The target, a bacterial PilZ domain protein: MVEKRKTGRSKKRLSLRFGTDTPSRLAFTEDVSPRGLFIKTTNLCPPGTLIQIELELPDSEPVFLEGMVRWSKKVPPQVIHLVRKSGMGIKITQFIAGEERYRRFIDELRRTP

The starting binder, a 70-residue minibinder with three helices: QSLFYRIQELFYQLYQVLLRLLPAAGGSVEEYAEEEDEEDGSAPARIFRALRALIRAHEAFFDFMEEHHQ

Folding the sequences together gives this model.
Amino acid sequence: MVEKRKTGRSKKRLSLRFGTDTPSRLAFTEDVSPRGLFIKTTNLCPPGTLIQIELELPDSEPVFLEGMVRWSKKVPPQVIHLVRKSGMGIKITQFIAGEERYRRFIDELRRTP
Amino acid sequence: QSLFYRIQELFYQLYQVLLRLLPAAGGSVEEYAEEEDEEDGSAPARIFRALRALIRAHEAFFDFMEEHHQ
């Protein structure tokens, strides 16, 4: 409980695709929350950019959503394995499909120690 | 917002400087990443310690921004 309370983020690695037009670039999450997620990627977009995301969930259909890049943390490839996060923090602005699946999945994560 | 982005660019530039200096001094990230020897006064050891300090500062800055950024 205490370790998750600041942002509601849960550390979870999920596969996804993202892009400004279509979700074509492969990446993975570092953490997820009801209102956002952090994408580990070297393909950074400037803050304020809207991106389309196809997020894979375990044992269910993908979630399709739109998010806004809130900030980015870029590190060179040589140090990526030494840092906790490298990529983009995303605020979810709209669910295209699968909102209930996403919320249920997040609720399950937040109930597990 | 644009100031946050500019600070992220400065961090990236500092990483690049240290990552050029380390091999020039005969070291590599892989060589130093698993174990830190604080008594190693060699140039590559000092450069790697600077790199690790930069990583920690960048993490602290980012954590602060996530906690307080609106």
């Amino acid at each position: 409980m205490v370790e998750k309370r600041k942002t509601g983020r849960s550390k979870k690695r999920l596969s996804l695709r993202f892009g400004t037009d279509t979700p074509s670039r492969l990446a993975f999450t570092e953490d997820v929350s009801p209102r956002g997620l952090f994408i580990k990627t070297t393909n950074l977009c400037p803050p304020g950019t809207l991106i389309q995301i196809e997020l894979e969930l375990p044992d269910s259909e993908p979630v399709f959503l739109e998010g806004m890049v809130r900030w980015s943390k870029k590190v060179p490839p040589q140090v990526i394995h030494l840092v906790r996060k490298s990529g983009m923090g995303i605020k979810i602005t709209q669910f295209i499909a699968g909102e209930e699946r996403y919320r249920r999945f997040i609720d399950e994560l937040r109930r597990t120690p | 917002q644009s100031l946050f982005y500019r600070i992220q660019e400065l961090f990236y530039q500092l990483y690049q400087v240290l990552l050029r200096l380390l091999p020039a001094a005969g070291g590599s990230v892989e060589e130093y990443a698993e174990e830190e020897d604080e008594e190693d006064g060699s140039a590559p050891a000092r450069i790697f310690r600077a790199l690790r300090a930069l990583i920690r500062a960048h993490e602290a800055f980012f954590d602060f921004m996530e906690e307080h950024h609106q």

The site centers on the target's strand from Arg70 to Ser72 and the mostly looped stretch that follows, through Lys85. It offers basic side chains (Arg70, Lys73, Lys74, Arg84, Lys85 and nearby Arg9) and nonpolar ones (Trp71, Val75, Pro76, Val79, Leu82, Val83 and nearby Pro47). The binder meets it mainly with its first and third helices.

All structures and changes in binding described here are predictions, not measurements. Edits are always to the binder, and each variant is built from and compared with the best design so far, initially the starting binder.

Is binding lost with methionine in place of Glu59 and aspartate in place of Glu66?

Result: Yes, predicted binding declines sharply, and the variant cannot be placed reliably on the target. Glu59 hydrogen-bonds to the backbone of target Arg84, which methionine's side chain is ill-suited to do. Glu66 lies against target Trp71 and forms a salt bridge with Lys85, and the shorter aspartate may not reach them.

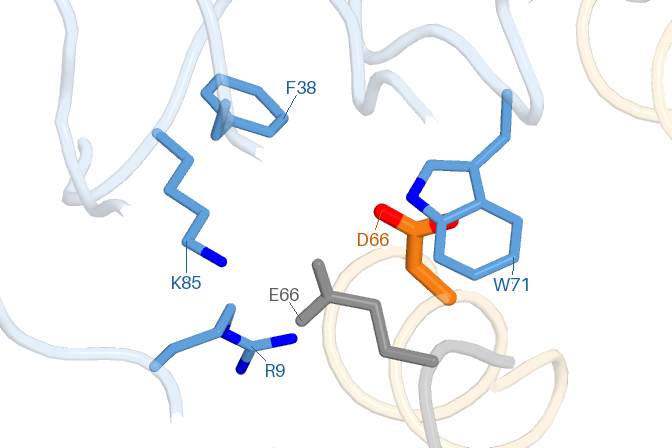
Aspartate in place of Glu66, laid onto the earlier design's pose near target Trp71 and Lys85, with the old side chain gray, the new one orange and target residues blue. Dashes in these pictures mark polar contacts in a single prediction; a bond that most other predictions lack is treated as absent in the text.

How do arginine in place of Leu19 and tyrosine in place of His69 rate as modifications?

Result: Very harmful to binding, most likely, with no dependable model of the complex. Leu19 rests against target Pro76, Gln78 and Val79, a largely nonpolar patch that may reject a charge. His69 touches target Trp71 and hydrogen-bonds through its backbone to Arg70, where tyrosine's bulk could also be a problem.

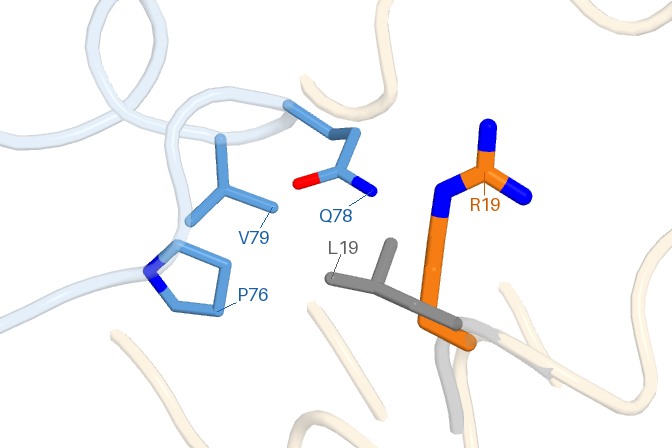
Arginine in place of Leu19, laid onto the earlier design's pose by target Pro76, Gln78 and Val79.

Is the interaction likely to be reinforced by methionine in place of Phe4 and glutamate in place of His69?

Result: No, it is likely left about as is, and the starting binder stays. Both old side chains lie against target Trp71, and neither replacement keeps a lasting hold on the target. Those contacts may be dispensable here, or offset by binder Tyr32 newly meeting target Leu82.

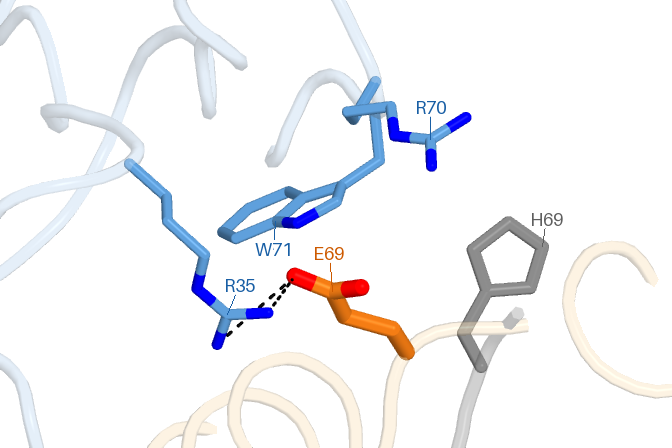
Glutamate in place of His69, with target Arg35, Arg70 and Trp71.

Would serine in place of Tyr12 and valine in place of Ile55 be a step backward?

Result: Yes, predicted binding worsens, and the binder's placement becomes uncertain. Tyr12 covers target Lys74, Val75 and Pro76, while Ile55 meets Leu82 and Val83. Both replacements are smaller and probably leave nonpolar surface uncovered.

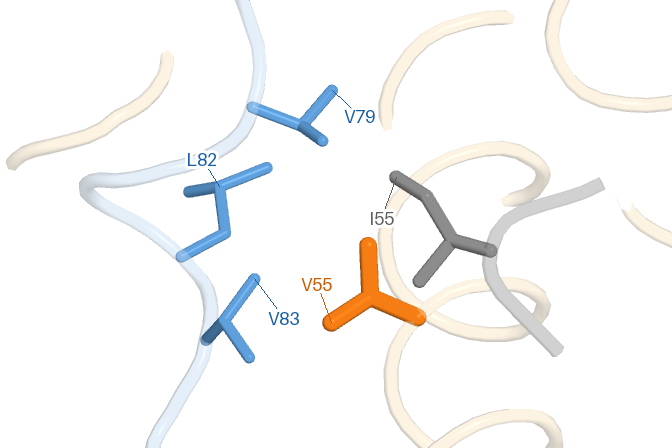
Valine in place of Ile55, with target Val79, Leu82 and Val83.

Is binding lost with aspartate in place of both Gln8 and Glu59, arginine in place of Glu67 and phenylalanine in place of His69?

Result: No, a gain is predicted, and this becomes the best design so far. Position 8 moves its hydrogen bond from the backbone of target Ser72 to that of Lys74. Asp59 keeps the bond to target Arg84's backbone, lies against that residue and adds a salt bridge with Lys73. Phe69 stays on target Trp71, while Arg67 gives up a salt bridge with Lys6. Short acids plausibly suit this basic loop, though no edit can be credited alone.

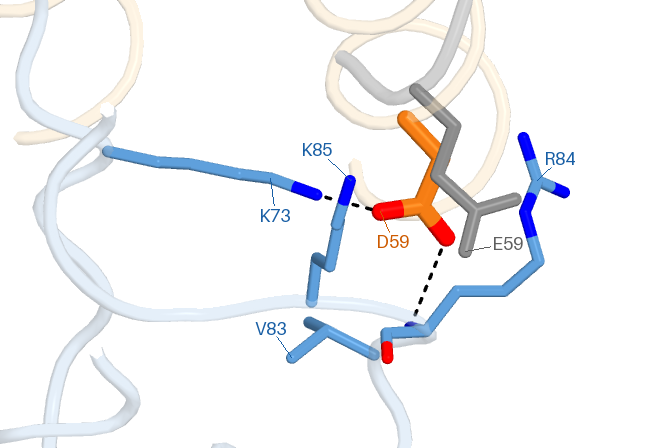
Aspartate in place of Glu59, with target Lys73, Val83, Arg84 and Lys85.

How does the binder rate with glutamine in place of Asp8, arginine in place of Gln13, glutamate in place of Arg67 and histidine in place of Phe69?

Result: The edits most likely harm binding. Gln8 returns to the backbone of target Ser72, and His69 only grazes Arg70 and Trp71. Positions 13 and 67 stay clear of the target. Since Asp59 is still present, it is probably not the sole source of the previous gain.

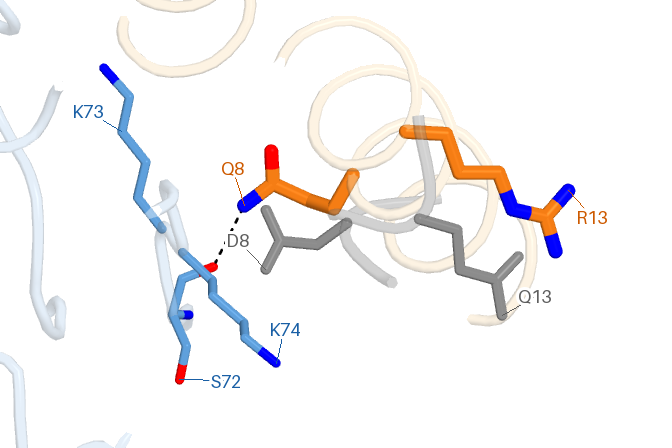
Glutamine in place of Asp8 and arginine in place of Gln13, with target Ser72, Lys73 and Lys74.

Is the interaction likely to be reinforced by phenylalanine in place of Tyr15 and aspartate in place of Phe62?

Result: No, it is likely undermined. Phe15 keeps target Pro76 and Val79 and adds Val83. Asp62 forms a salt bridge with target Lys73 but abandons Phe38, Trp71 and Lys85. Binder Asp8 also pairs with Lys73 and loses its backbone bond to Lys74, so the new acid may disturb a better arrangement.

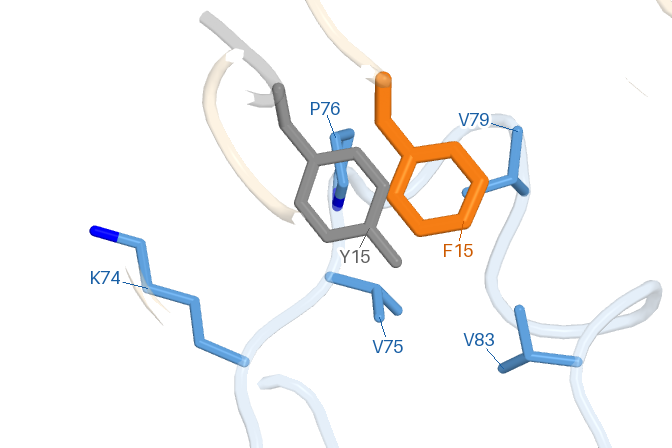
Phenylalanine in place of Tyr15, with target Pro76, Val79 and Val83.

Would leucine in place of each of Tyr5, Asp8 and Phe62, with phenylalanine in place of Tyr15, be a step backward?

Result: Yes, a long one in the prediction, and no reliable binding position emerges. Leucine cannot supply Asp8's hydrogen bond to target Lys74. It also removes the rings that meet target Pro47 (from Tyr5) and Phe38 and Trp71 (from Phe62). These possible causes cannot be separated.

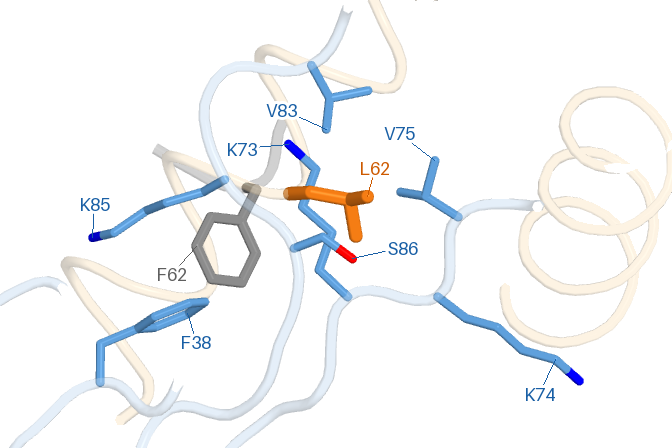
Leucine in place of Phe62, laid onto the earlier design's pose near target Phe38, Lys73 and Lys85.

Is binding lost with glutamine in place of Glu9 and glycine in place of Pro23?

Result: No, predicted binding improves, and both edits are carried forward. Glu9 only brushes target Lys74, and neither new residue engages the target. Binder Ile55 picks up target Val79 as Leu19 lets it go, and Phe4 leaves target Trp71. The contacts do not explain the gain.

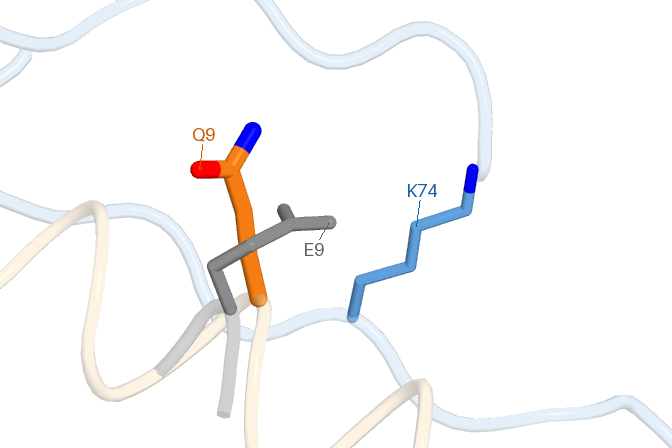
Glutamine in place of Glu9, with target Lys74.

How do glutamine in place of Asp8 and histidine in place of Phe62 rate as modifications?

Result: Very harmful to binding, most likely. Asp8 lies along target Lys73 and bonds to the backbone of Lys74, whereas glutamine again bonds to Ser72. His62 keeps target Trp71 and Lys73 but loses Phe38 and Lys85. Binder Ala33 also leaves target Leu82, so the cost may be spread across the interface.

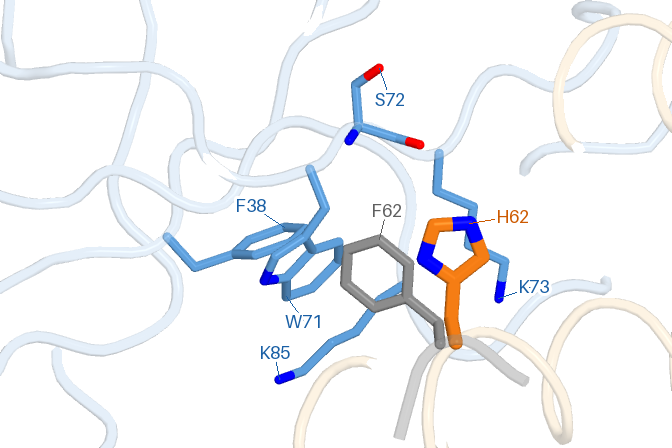
Histidine in place of Phe62, with target Phe38, Trp71, Lys73 and Lys85.

Is the interaction likely to be reinforced by methionine in place of Leu19, isoleucine in place of Asp63, valine in place of Phe69 and asparagine in place of Gln70?

Result: No, it is likely weakened. Met19 preserves contact with target Pro76 and Gln78, Val69 keeps a backbone bond to target Arg70, and binder position 70 remains peripheral. Ile63 touches target Arg84 but cannot form Asp63's salt bridge, a plausible cost. Binder Leu51 and Ile55 also withdraw from target Val79, though Val29 reaches it.

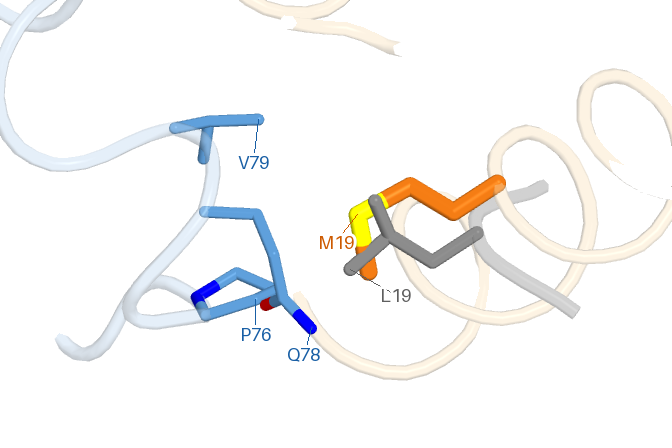
Methionine in place of Leu19, with target Pro76, Gln78 and Val79.

Would aspartate in place of Ser2 and glycine in place of Phe62 be a step backward?

Result: No, a large step forward in predicted binding, making this the best design so far. Asp2 only skims target Pro47. Gly62 gives up the ring's contacts with target Phe38 and Lys85 and only grazes Trp71 and Lys73. Yet binder Glu66 gains a salt bridge with target Arg9, and Phe69 settles against Arg70. Removing the side chain may let the third helix seat better, although Asp2 could contribute too.

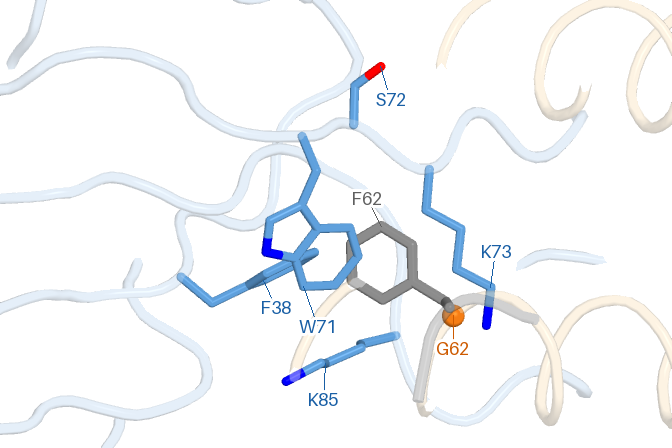
Glycine in place of Phe62, with target Phe38, Trp71, Lys73 and Lys85.

Is binding lost with glutamine in place of Asp8 and methionine in place of Glu66?

Result: Yes, predicted binding declines steeply. Gln8 leaves target Lys73 and Lys74 for Trp71. Met66 trades salt bridges with target Arg9 and Lys85 for contact with Phe38 and Gly89, and binder Phe69 slips off Trp71. Glu66 sits close to the like-charged target Asp31, but relieving that repulsion apparently does not repay the losses.

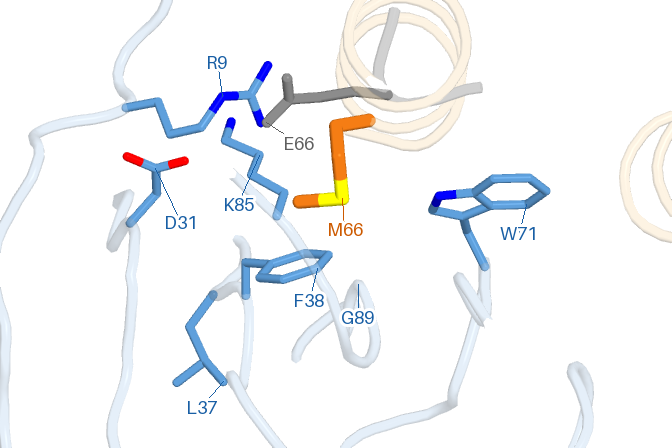
Methionine in place of Glu66, with target Arg9, Asp31, Phe38, Lys85 and Gly89.

How do methionine in place of Leu19 and glutamate in place of Gly62 rate as modifications?

Result: Strongly harmful to binding, most likely. Met19 meets target Pro76 and Gln78 just as leucine does. Glu62 presses against target Trp71 and Lys73, while binder Asp8 loses Lys73 and Glu66 loses its salt bridge with target Arg9. This fits the inference that a side chain at 62 obstructs its neighbors' contacts.

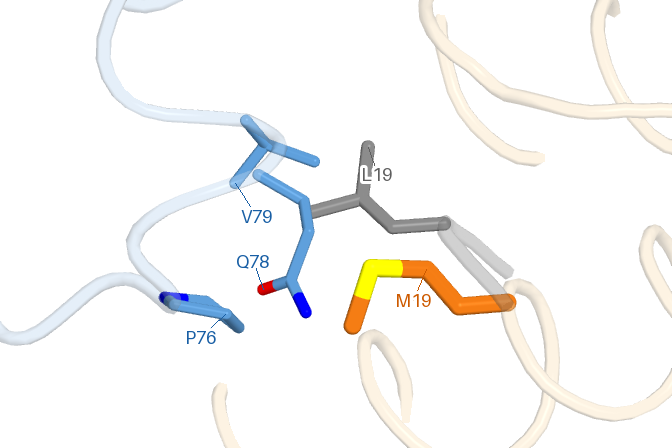
Methionine in place of Leu19, beside target Pro76, Gln78 and Val79.

Is the interaction likely to be reinforced by tyrosine in place of Leu19, methionine in place of Ala33, glutamate in place of Phe48 and aspartate in place of Phe69?

Result: No, it is likely undermined severely. Asp69 adds a salt bridge with target Arg70, and Met33 stays on Leu82. However, Tyr19 loses target Pro76, Glu48 loses a faint contact with Leu82, and binder Leu51 leaves Val79. Poorer nonpolar packing may outweigh the new charge pair.

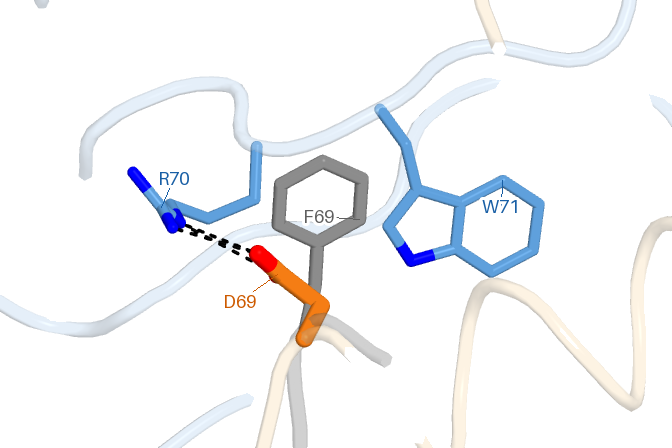
Aspartate in place of Phe69, with target Arg70 and Trp71.

Would phenylalanine in place of Tyr5, tryptophan in place of Leu51 and tyrosine in place of both His58 and Phe69 be a step backward?

Result: Yes, predicted binding worsens greatly, and the model of the complex is unreliable. Tyr5 rests on target Pro46 and Pro47, Leu51 on Val79, His58 on Lys73, and Phe69 on Arg70 and Trp71. The replacements at 51, 58 and 69 all add bulk, so crowding is a reasonable guess.

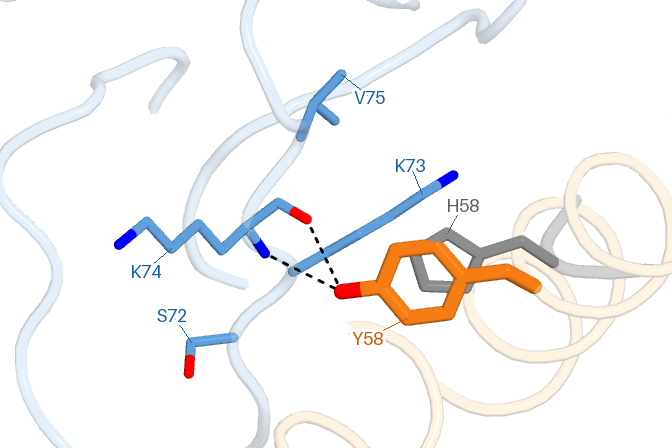
Tyrosine in place of His58, with target Ser72, Lys73, Lys74 and Val75.

Is binding lost with isoleucine in place of Asp2 and valine in place of Tyr15?

Result: Yes, a large decline is predicted, with no trustworthy placement on the target. Tyr15 spans target Pro76 and Val79, which valine, short and less suited to a helix, may fail to cover. Asp2 makes only glancing contact with target Pro47, but losing its charge near a basic site could matter too.

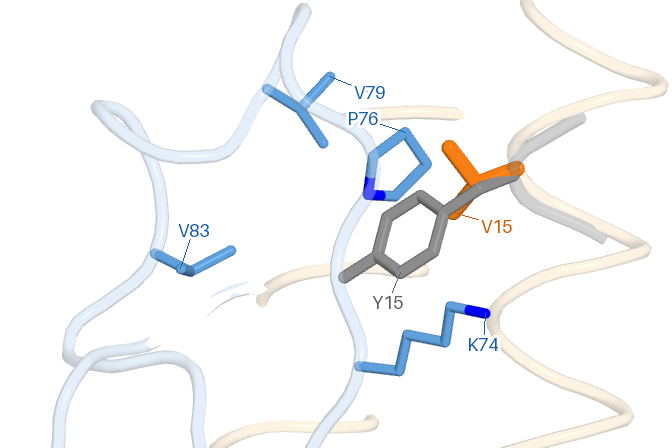
Valine in place of Tyr15, laid onto the earlier design's pose near target Pro76 and Val79.

How do asparagine in place of Asp8 and glutamate in place of Asp63 rate as modifications?

Result: Harmful to binding, most likely. Glu63 preserves the salt bridge with target Arg84. Asn8, similar to aspartate in shape but neutral, leaves target Lys73 and Lys74 for the backbone of Ser72. This suggests that charge matters at position 8, although the longer Glu63 may share the cost.

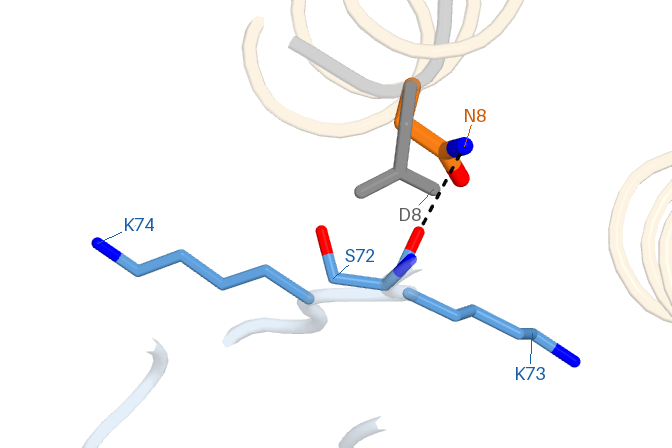
Asparagine in place of Asp8, with target Ser72, Lys73 and Lys74.

Is the interaction likely to be reinforced by asparagine in place of Asp8, leucine in place of Phe48, alanine in place of Leu51 and aspartate in place of Gly62?

Result: No, it is likely much weakened. Asn8 loses the bond to target Lys74, Leu48 no longer brushes Leu82, and Ala51 falls short of Val79. Asp62 forms a salt bridge with target Lys73, but binder Met65 leaves target Trp71 and Phe69 leaves Arg70, again suggesting that filling position 62 displaces its neighbors.

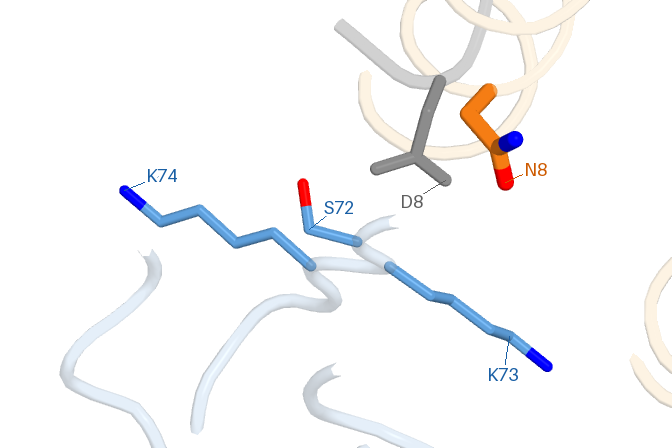
Asparagine in place of Asp8, beside target Ser72, Lys73 and Lys74.

The best design overall is the variant that introduces Asp2 and Gly62: QDLFYRIDQLFYQLYQVLLRLLGAAGGSVEEYAEEEDEEDGSAPARIFRALRALIRAHDAFGDFMERHFQ

It also carries Asp8, Gln9, Gly23, Asp59, Arg67 and Phe69 from earlier variants. It is predicted to bind far better than the starting binder, and its interface is modelled with confidence.

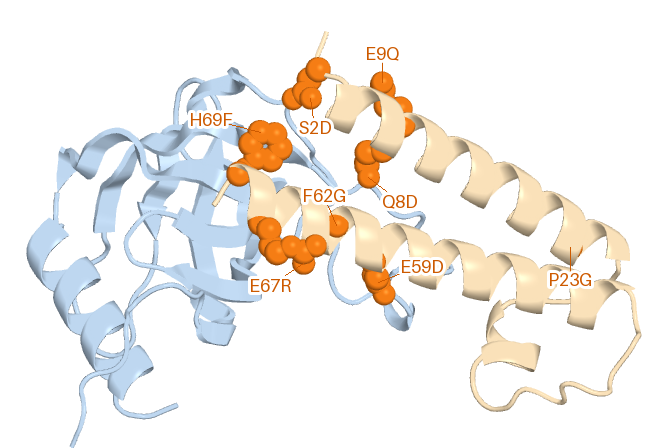
The whole final complex, with the target pale blue, the binder pale orange and side chains that differ from the start as orange spheres.

Because edits always come in groups, the preferences at individual positions are inferences. The predictions favor well-placed acids against this target's basic residues: binder Asp8 at target Lys73 and the Lys74 backbone, Asp59 at Lys73 and Arg84, Asp63 at Arg84, and Glu66 between Arg9 and Lys85.

They also favor keeping the nonpolar surface covered. On the first helix, binder Tyr5 lies on target Pro46 and Pro47, and Tyr12, Tyr15 and Leu19 follow the loop from Lys74 to Val79. Binder Val29, Ala33, Leu51 and Ile55 cover target Val79, Leu82 and Val83. Further along the third helix, His58 meets target Lys73, Met65 and Phe69 meet Trp71, and glycine is the favored residue at 62.

The predictions weigh against neutralizing the interface acids, shrinking the side chains at 12, 15, 51 or 55, and adding bulk at 19, 51 or 58. Nor does every available charge need a partner: the variants with an acid at binder position 62 or 69 that gains a salt bridge are all predicted to bind worse.